A greasy patch beside a charged, polar one is an awkward thing to bind: one binder surface has to offer oily side chains to the first and polar partners to the second. That is the problem posed here by the STAS domain-containing protein from Dactylosporangium. STAS domains are best known from bacterial proteins that regulate sigma factors. The binder is a nanobody, and everything said here about its structure or its binding is a reasonable guess from a structure prediction model, not a laboratory measurement.

Target: MGSDLTADREVTRGGPGPVRVTVRLRGLVDLGTQPILERALDEALAVRDVGEIEVDLSGLTLLDSTGIATILHAYRRGATRHIRVRAHGSTGMVHRVLDITGVLAVLTAED

Starting nanobody: EVQLVESGGGLVQAGGSLRLSCVASGINIDGRILAWYRQPPGNERDWVATIVDDVTLYADSVKGRFTVSRDNAKNTLYLQMNSLEPEDTATYYCWDVDSDIWGQGTLVTVSS

Modelled complex:
Amino acid sequence: MGSDLTADREVTRGGPGPVRVTVRLRGLVDLGTQPILERALDEALAVRDVGEIEVDLSGLTLLDSTGIATILHAYRRGATRHIRVRAHGSTGMVHRVLDITGVLAVLTAED
Amino acid sequence: EVQLVESGGGLVQAGGSLRLSCVASGINIDGRILAWYRQPPGNERDWVATIVDDVTLYADSVKGRFTVSRDNAKNTLYLQMNSLEPEDTATYYCWDVDSDIWGQGTLVTVSS
């Protein structure tokens, strides 16, 4: 199915730190593609022993309010289970929106 | 078309509380990114709080003292401000990120 959003998951195990899941996004996140993002984050949260989820935003050209809410819901659900959800790589308009809304500070913060 | 109207500002003594309201028209606030900003006298606008769906975010300077919320049925965004300090003195604006529309602002003055 040709989609305006792709989400690729990479699981890193065996290092000295916690199990890390990287979710790499490419394309755009809007109301139509939000379910793809939600599923990817749900799957990341379901990875056995996951302690860190890193969302790579570098491939996104659009991230609307539904996408931001979806990431923040994953962040909140992760926090209740001691799973750190962070994001990186935003550029252009995506970065600007995340910055001016205070979302970037939350998703890039250390504990 | 899209309009945001803030209210609830006024003069309050330090340690006091105020609740600001922002009534929206022309948009449905459900599902949108809405924010409060403030502009202290002679300064730039500073981010205060953001609400996205049911997730709330706060600037460090107000965390624990301010609460952002909304009532989708009334199409209204709120900012509950407790334990107010003189440095909270500012004009407070609500902002709809998607439409890039700001309200006219409501002045909050906190006296010592």

Residues are numbered sequentially along each chain, not by an antibody scheme.

The target's helices supply Ile68, Ala69, Leu72, Val103 and Val106, with Ser65, His73, Arg76 and Thr101 as polar neighbors. In the starting model, the binder's Ile33 (CDR1), Val52, Val55 and Leu57 (CDR2) and Trp95 and Val97 (CDR3) covered much of the oily surface. Asp53 and Asp54 in CDR2 faced His73 and Arg76, while the side chains of Thr50, Trp47 and Tyr37 hydrogen-bonded to the target's backbone at Thr101 and Ile100.

## Mutant 1: Asp54Thr + Leu57Phe

The Asp54Thr + Leu57Phe mutant was predicted to bind the target far worse than the starting design, which stayed the best design so far. In CDR2, Asp54 had formed a salt bridge with the target's Arg76 and a hydrogen bond to His73, while Leu57 had nestled against Leu72, Val103 and Val106. The model gave no trustworthy placement for the new side chains. Phenylalanine's extra bulk may have been a poor fit, but the pair cannot be separated.

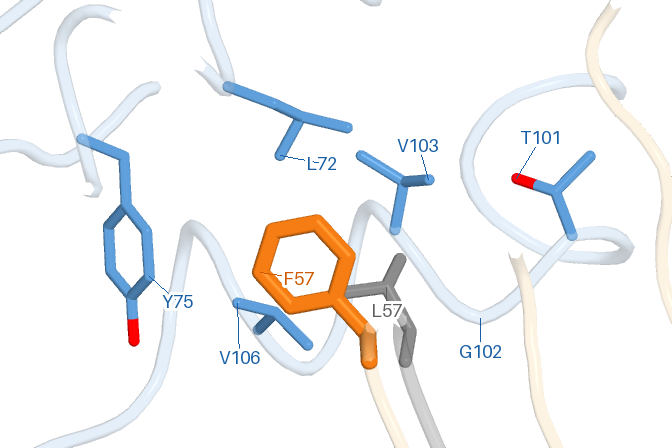
Leu57Phe near the target's Leu72, Val103 and Val106, with the old side chain in gray, the new one in orange and the target's residues in blue. Throughout, dashed lines are the polar contacts of just the one model drawn; some don't hold up in repeat predictions, and the text doesn't count them.

## Mutant 2: Gly31Ser + Asp54Leu

Probably, Gly31Ser + Asp54Leu left the binder holding the target less tightly, by the model's estimate, and it was not carried forward. Position 31, in CDR1, only grazed the target's Ser65 before and after. At 54, the salt bridge to Arg76 and the bond to His73 vanished, leaving a hydrogen bond from the binder's backbone to Arg76. Leucine offers this polar patch neither charge nor an aromatic ring, a possible reason for the loss.

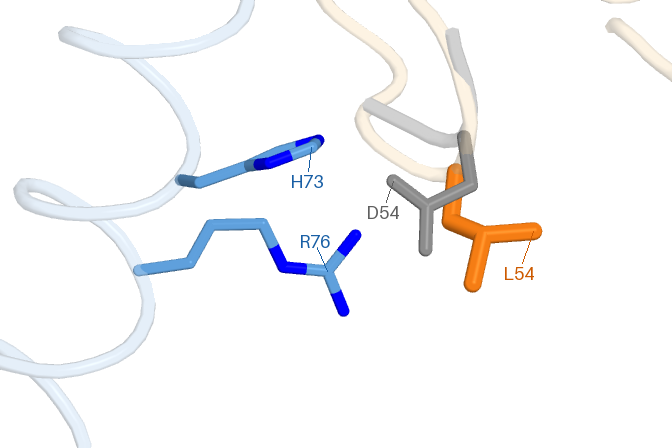
Asp54Leu beside the target's His73 and Arg76.

## Mutant 3: Thr50Asn

Taken alone, the Thr50Asn replacement may well have bound the target much less tightly than the best design so far, according to the prediction, so it was dropped. Thr50, in CDR2, had rested on the target's Thr101 while its side chain hydrogen-bonded to that residue's backbone. No reliable position emerged for asparagine. It is polar too, but larger, and perhaps there was no room for it.

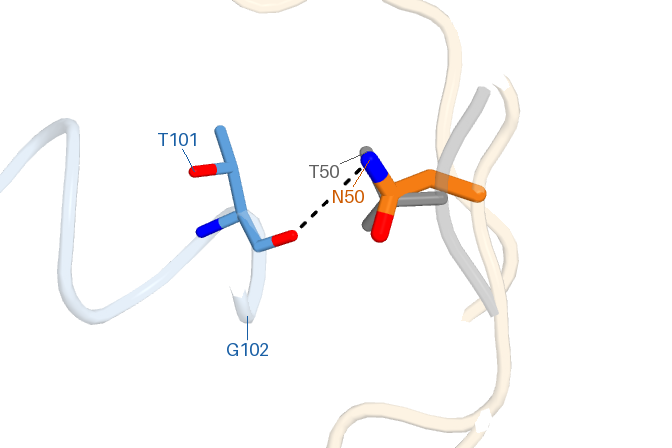
Thr50Asn at the target's Thr101 and Gly102.

## Mutant 4: Arg32Lys + Asp54Glu

Mutant Arg32Lys + Asp54Glu; predicted target binding was preserved, but with no gain the best design so far stayed in place. Position 32, in CDR1, had no steady contact with the target as either arginine or lysine. Glutamate at 54 kept the negative charge but only brushed Arg76, losing aspartate's salt bridge and its bond to His73. The contacts alone would have suggested a cost, and they do not explain why none appeared.

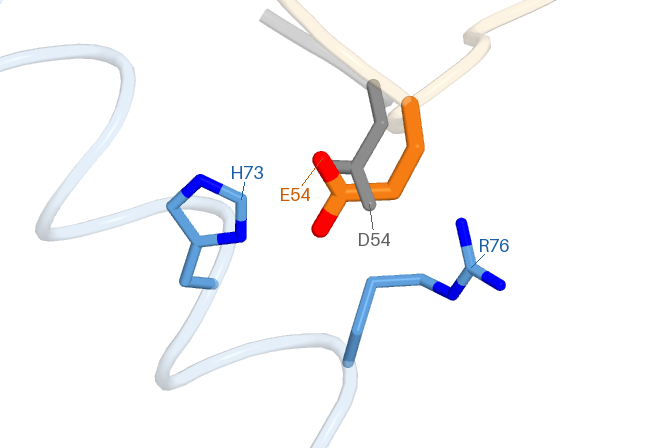
Asp54Glu facing the target's His73 and Arg76.

## Mutant 5: Asp54Tyr + Leu57Tyr

Following Asp54Tyr + Leu57Tyr, the modelled complex with the target was much less stable, and the best design so far was unchanged. The replacements removed aspartate's charge near Arg76 and put a large ring where Leu57 had met Leu72, Val103 and Val106. Neither tyrosine could be placed with confidence. Bulk at 57 is again a plausible culprit, though position 54 changed as well.

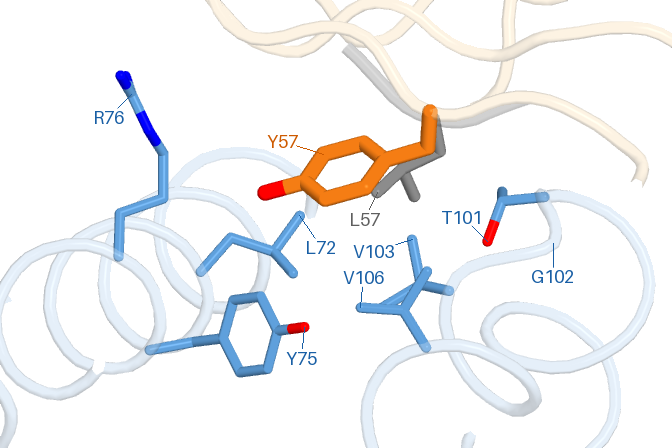
Leu57Tyr near the target's Leu72, Val103 and Val106.

## Mutant 6: Thr50Leu

Following Thr50Leu, the target was predicted to be bound much worse than by the best design so far, which was kept. This was the CDR2 threonine whose side chain bonded to the backbone of the target's Thr101. Leucine cannot make that hydrogen bond and is bulkier, and the model found no dependable arrangement for it. Size and lost polarity may both have counted.

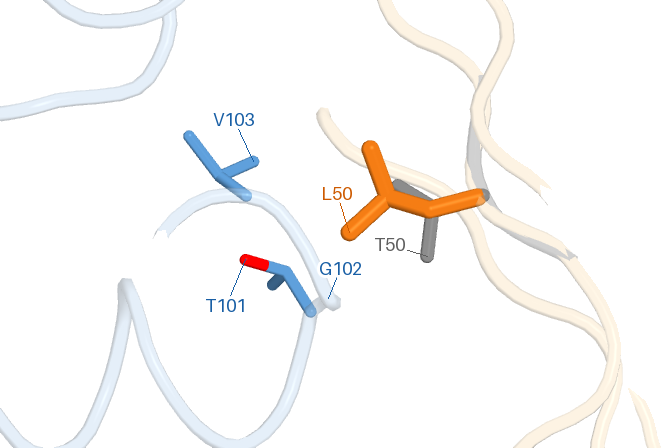
Thr50Leu, laid onto the earlier design's pose, near the target's Thr101, Gly102 and Val103.

## Mutant 7: Asp54Trp

The Asp54Trp mutant was predicted to bind the target about as well as the best design so far, and it was not adopted. Asp54's links to Arg76 disappeared, while tryptophan lay against His73. Elsewhere, Ile33 and Thr50 lost their packing on Thr101, and the binder's Asp98, in CDR3, gained a hydrogen bond to Ser65. Aromatic contact with the histidine may have made up for the missing charge.

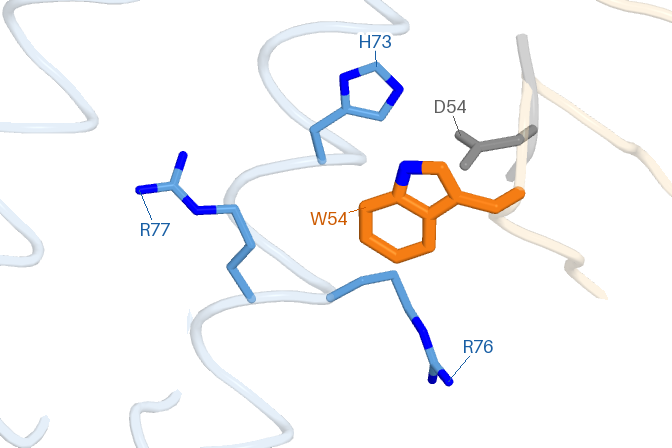
Asp54Trp at the target's His73 and Arg76.

## Mutant 8: Ile33Tyr

Probably, Ile33Tyr left the binder holding the target just as tightly, as far as the model could tell, so the best design so far remained. Ile33, in CDR1, had sat on the target's Ser65, Ile68 and Thr101. Tyrosine kept those neighbors, reached Val97 and added a hydrogen bond to Thr101, but the binder's Val52 lost its contact with Leu72. That loss may have offset the gains.

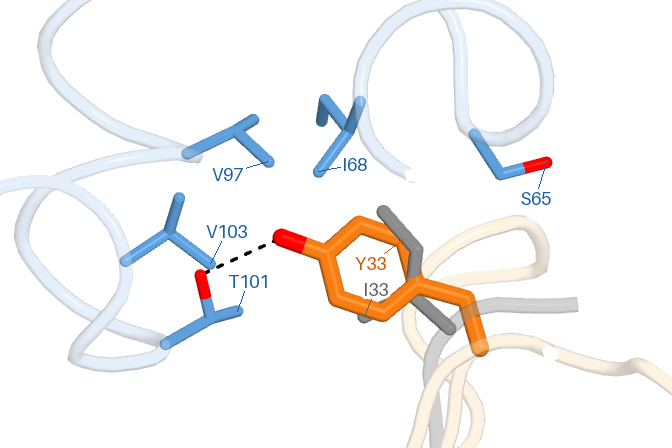
Ile33Tyr over the target's Ser65, Ile68, Val97 and Thr101.

## Mutant 9: Asp53Thr

Taken alone, the Asp53Thr replacement may well have bound the target as tightly as the best design so far, by prediction, and it was set aside. In CDR2, Asp53 had hydrogen-bonded to His73 and lain against it. Threonine turned to Ser65 and Ala69 instead, and neighboring Val52 also touched Ser65. Small, partly oily threonine suits that surface, which may have balanced the lost bond.

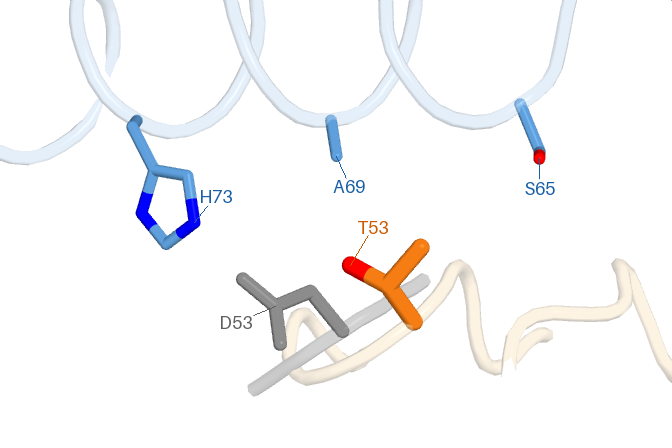
Asp53Thr between the target's Ser65, Ala69 and His73.

## Mutant 10: Val55Ile + Trp95Met

Mutant Val55Ile + Trp95Met; predicted target binding was enhanced, and this became the best design so far. In CDR2, Val55 had touched Leu72; the larger isoleucine also reached His73 and Arg76. In CDR3, methionine stayed against Ile100, as tryptophan had, and the binder's Tyr37 now packed there too. Asp54 lost its bond to His73. The wider oily contact at 55 may have helped, but the two replacements were not tested apart.

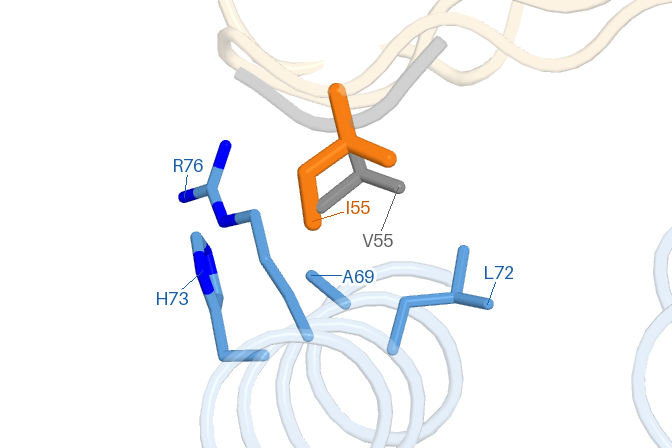
Val55Ile against the target's Leu72, His73 and Arg76.

## Mutant 11: Asp53Gln + Met95Trp

Following Asp53Gln + Met95Trp, the complex with the target was predicted to be equally stable, and the best design so far stood. Glutamine gave up Asp53's bond to His73 and lay on Ala69. Tryptophan, restored at 95, still covered Ile100. Asp54 traded its salt bridge with Arg76 for a bond to His73, and Tyr37 moved off Ile100. With gains and losses so mixed, the contacts point to no single reason.

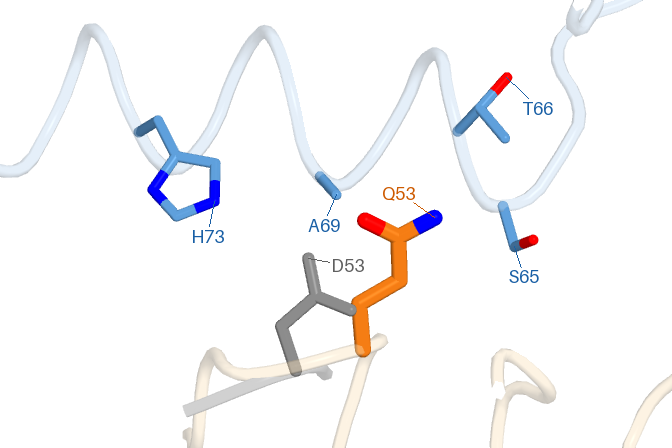
Asp53Gln near the target's Ala69 and His73.

## Mutant 12: Val97Ile

Following Val97Ile, the target was predicted to be bound better than by the best design so far, and the replacement was carried forward. Val97, in CDR3, had packed against the target's Thr101. Isoleucine kept that contact and extended to Ile100. The likely reason is simple: a slightly larger oily side chain covers more of an oily surface.

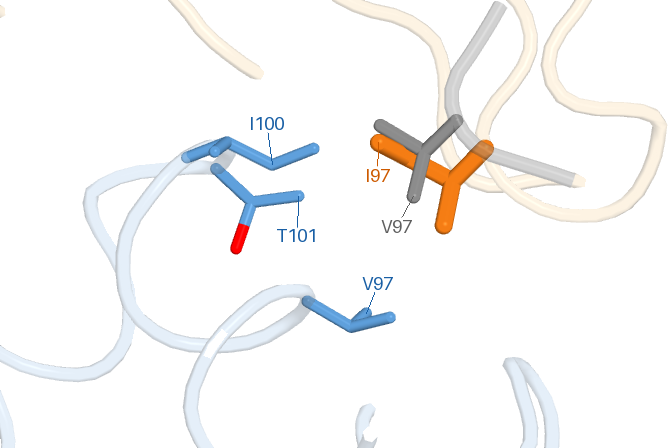
Val97Ile against the target's Ile100 and Thr101.

## Mutant 13: Thr50Ile + Ile55Thr

The Thr50Ile + Ile55Thr mutant was predicted to bind the target far worse than the best design so far, which was retained. Thr50 had hydrogen-bonded to the backbone of Thr101, and Ile55 had covered Leu72, His73 and Arg76. The swap left position 50 unable to make its bond and position 55 smaller and more polar. No credible pose resulted, and either change could be to blame.

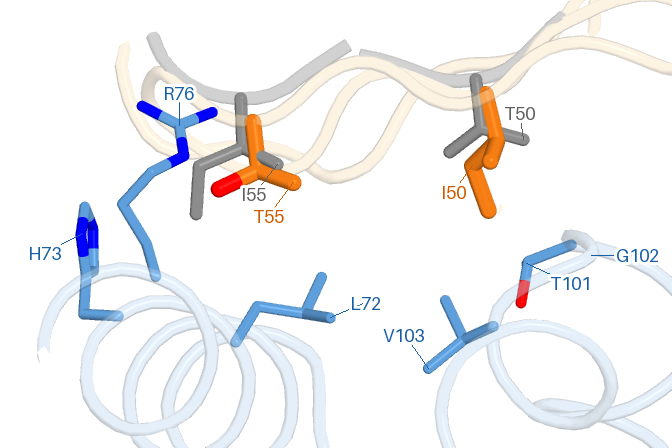
Thr50Ile and Ile55Thr, laid onto the earlier design's pose, near the target's Leu72, His73 and Thr101.

## Mutant 14: Val52Tyr

Probably, Val52Tyr left the binder holding the target less tightly, the model suggested, and it was rejected. Val52, in CDR2, had packed on Ala69 and Leu72. Tyrosine kept both and added contact and a hydrogen bond with His73. But Asp53 lost its own bond to that histidine, and Ile97 came away from Ile100. The large ring may have displaced its neighbors.

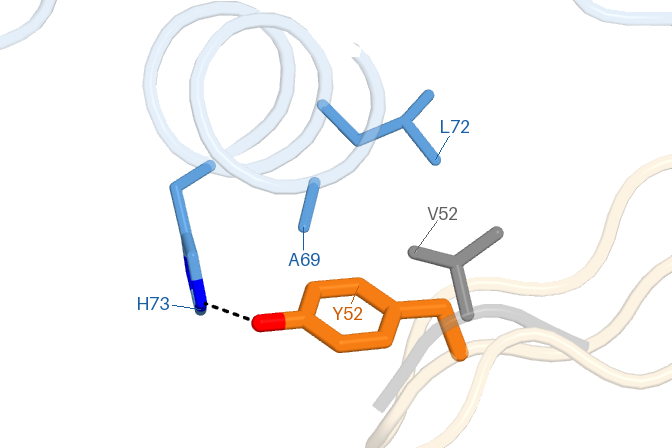
Val52Tyr over the target's Ala69, Leu72 and His73.

## Mutant 15: Asp53Glu

Taken alone, the Asp53Glu replacement may well have bound the target less tightly than the best design so far, by the model's reckoning, so it went no further. Glutamate has the same charge as aspartate on a longer side chain, and it kept both the hydrogen bond and the packing with His73. The contacts therefore do not explain the drop.

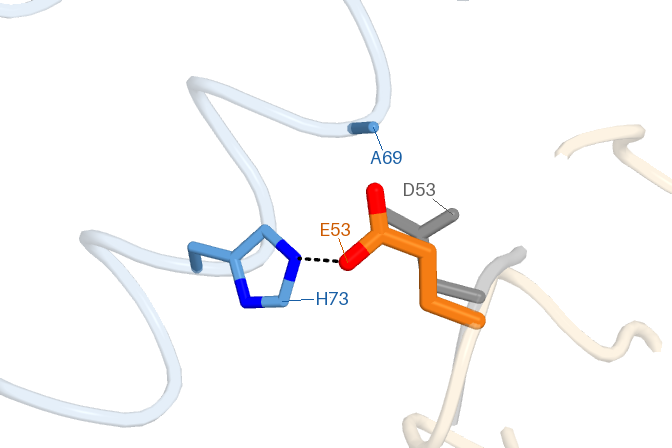
Asp53Glu beside the target's Ala69 and His73.

## Mutant 16: Ile33Met

Mutant Ile33Met; predicted target binding was enhanced, and the replacement was kept in a new best design so far. In CDR1, Ile33 had been touching Ser65 and Ile68. Methionine held both and added Thr101, although Val52 lost Leu72 and Ile97 lost Ile100. A long, flexible, oily side chain may simply follow this surface well.

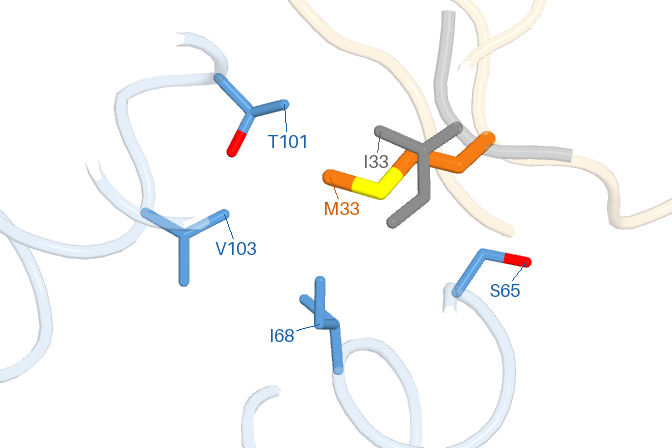
Ile33Met over the target's Ser65, Ile68 and Thr101.

## Mutant 17: Val52Ile + Asp98Lys

Following Val52Ile + Asp98Lys, the predicted complex with the target was much less stable, and the best design so far was unchanged. Val52 had packed on Ala69; isoleucine made only marginal contacts. In CDR3, Asp98 had hydrogen-bonded to Ser65, to both its side chain and its backbone, and lysine made no steady contact. Losing those bonds may have mattered, but the trial cannot apportion blame.

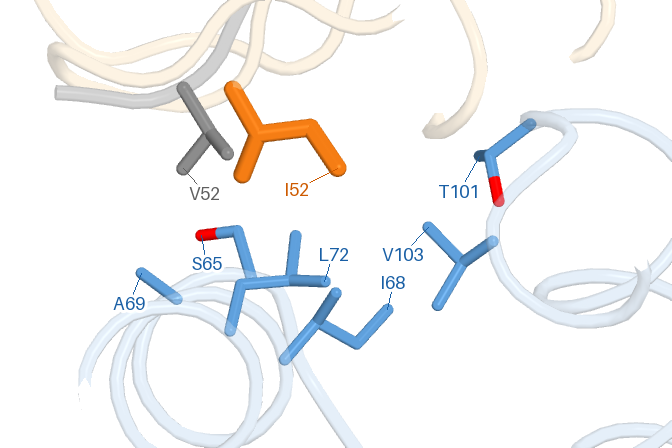
Val52Ile near the target's Ile68, Ala69 and Leu72.

## Mutant 18: Ile55Arg

Following Ile55Arg, the target was predicted to be bound much worse than by the best design so far, which was kept. Ile55 had packed on Leu72 and His73. Arginine brings a positive charge to an oily spot near the target's own Arg76, so burial and repulsion may both have counted against it. The model offered no clear pose.

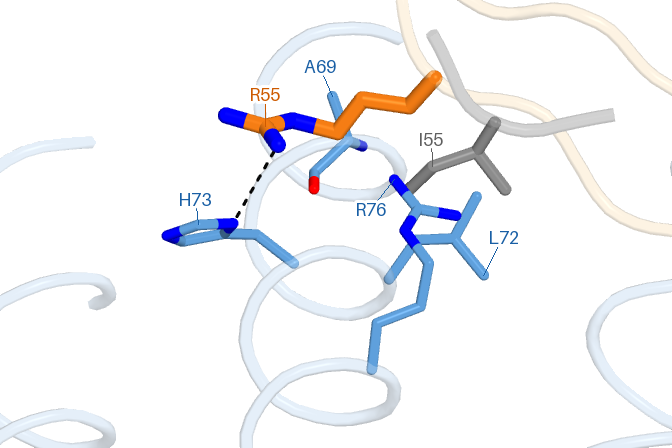
Ile55Arg near the target's Leu72, His73 and Arg76.

## Mutant 19: Asp53Glu

The Asp53Glu mutant, now alongside Met33, was predicted to bind the target worse than the best design so far and was not adopted. This time glutamate left His73 for Ser65, Thr66 and Ala69. Asp54 lost its salt bridge with Arg76, and Asp98 lost its bond to Ser65's side chain. Those polar losses may account for the result here.

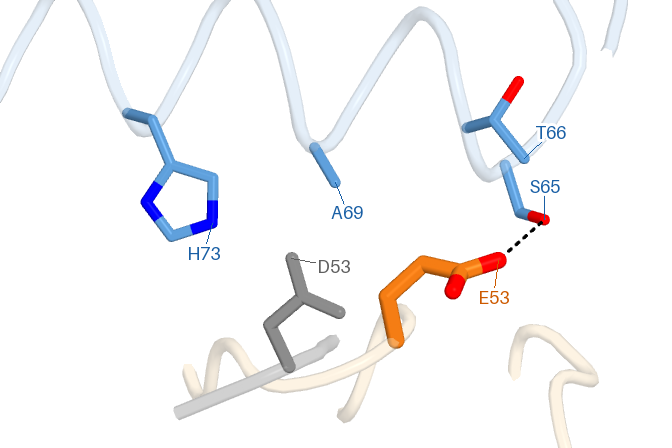
Asp53Glu near the target's Ser65, Thr66, Ala69 and His73.

## The final design

The best design overall was the one carrying Ile33Met, Val55Ile, Trp95Met and Val97Ile, predicted to bind far better than the start.

Final nanobody: EVQLVESGGGLVQAGGSLRLSCVASGINIDGRMLAWYRQPPGNERDWVATIVDDITLYADSVKGRFTVSRDNAKNTLYLQMNSLEPEDTATYYCMDIDSDIWGQGTLVTVSS

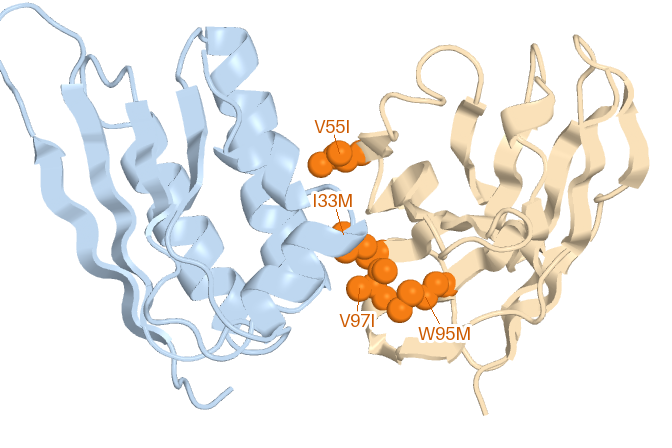
The whole final complex, with the target in pale blue, the binder in pale orange and the side chains that differ from the start as orange spheres.

## What this target wants from a binder

The predictions favor oily side chains at 33, 55 and 97 that fill space without excess bulk. Methionine did best at 33, and isoleucine at 97. Isoleucine at 55 arrived together with Met95, so its share of the gain is unproven, but arginine there was strongly disfavored.

Position 50 calls for threonine, small and able to hydrogen-bond to the backbone of the target's Thr101; asparagine and leucine each failed badly in the model. Valine is the safest choice at 52, and leucine at 57, where aromatic rings appeared only in poor designs that also changed 54.

The polar side is less clear-cut. Aspartate at 54 can pair with Arg76, yet tryptophan was predicted to do as well. At 53, aspartate and threonine looked equivalent in the starting design, while glutamate was worse both times. Asp98 is worth keeping for its bonds to Ser65, though its only replacement came paired with another. Above all, avoid bulk at 50 and positive charge at 55.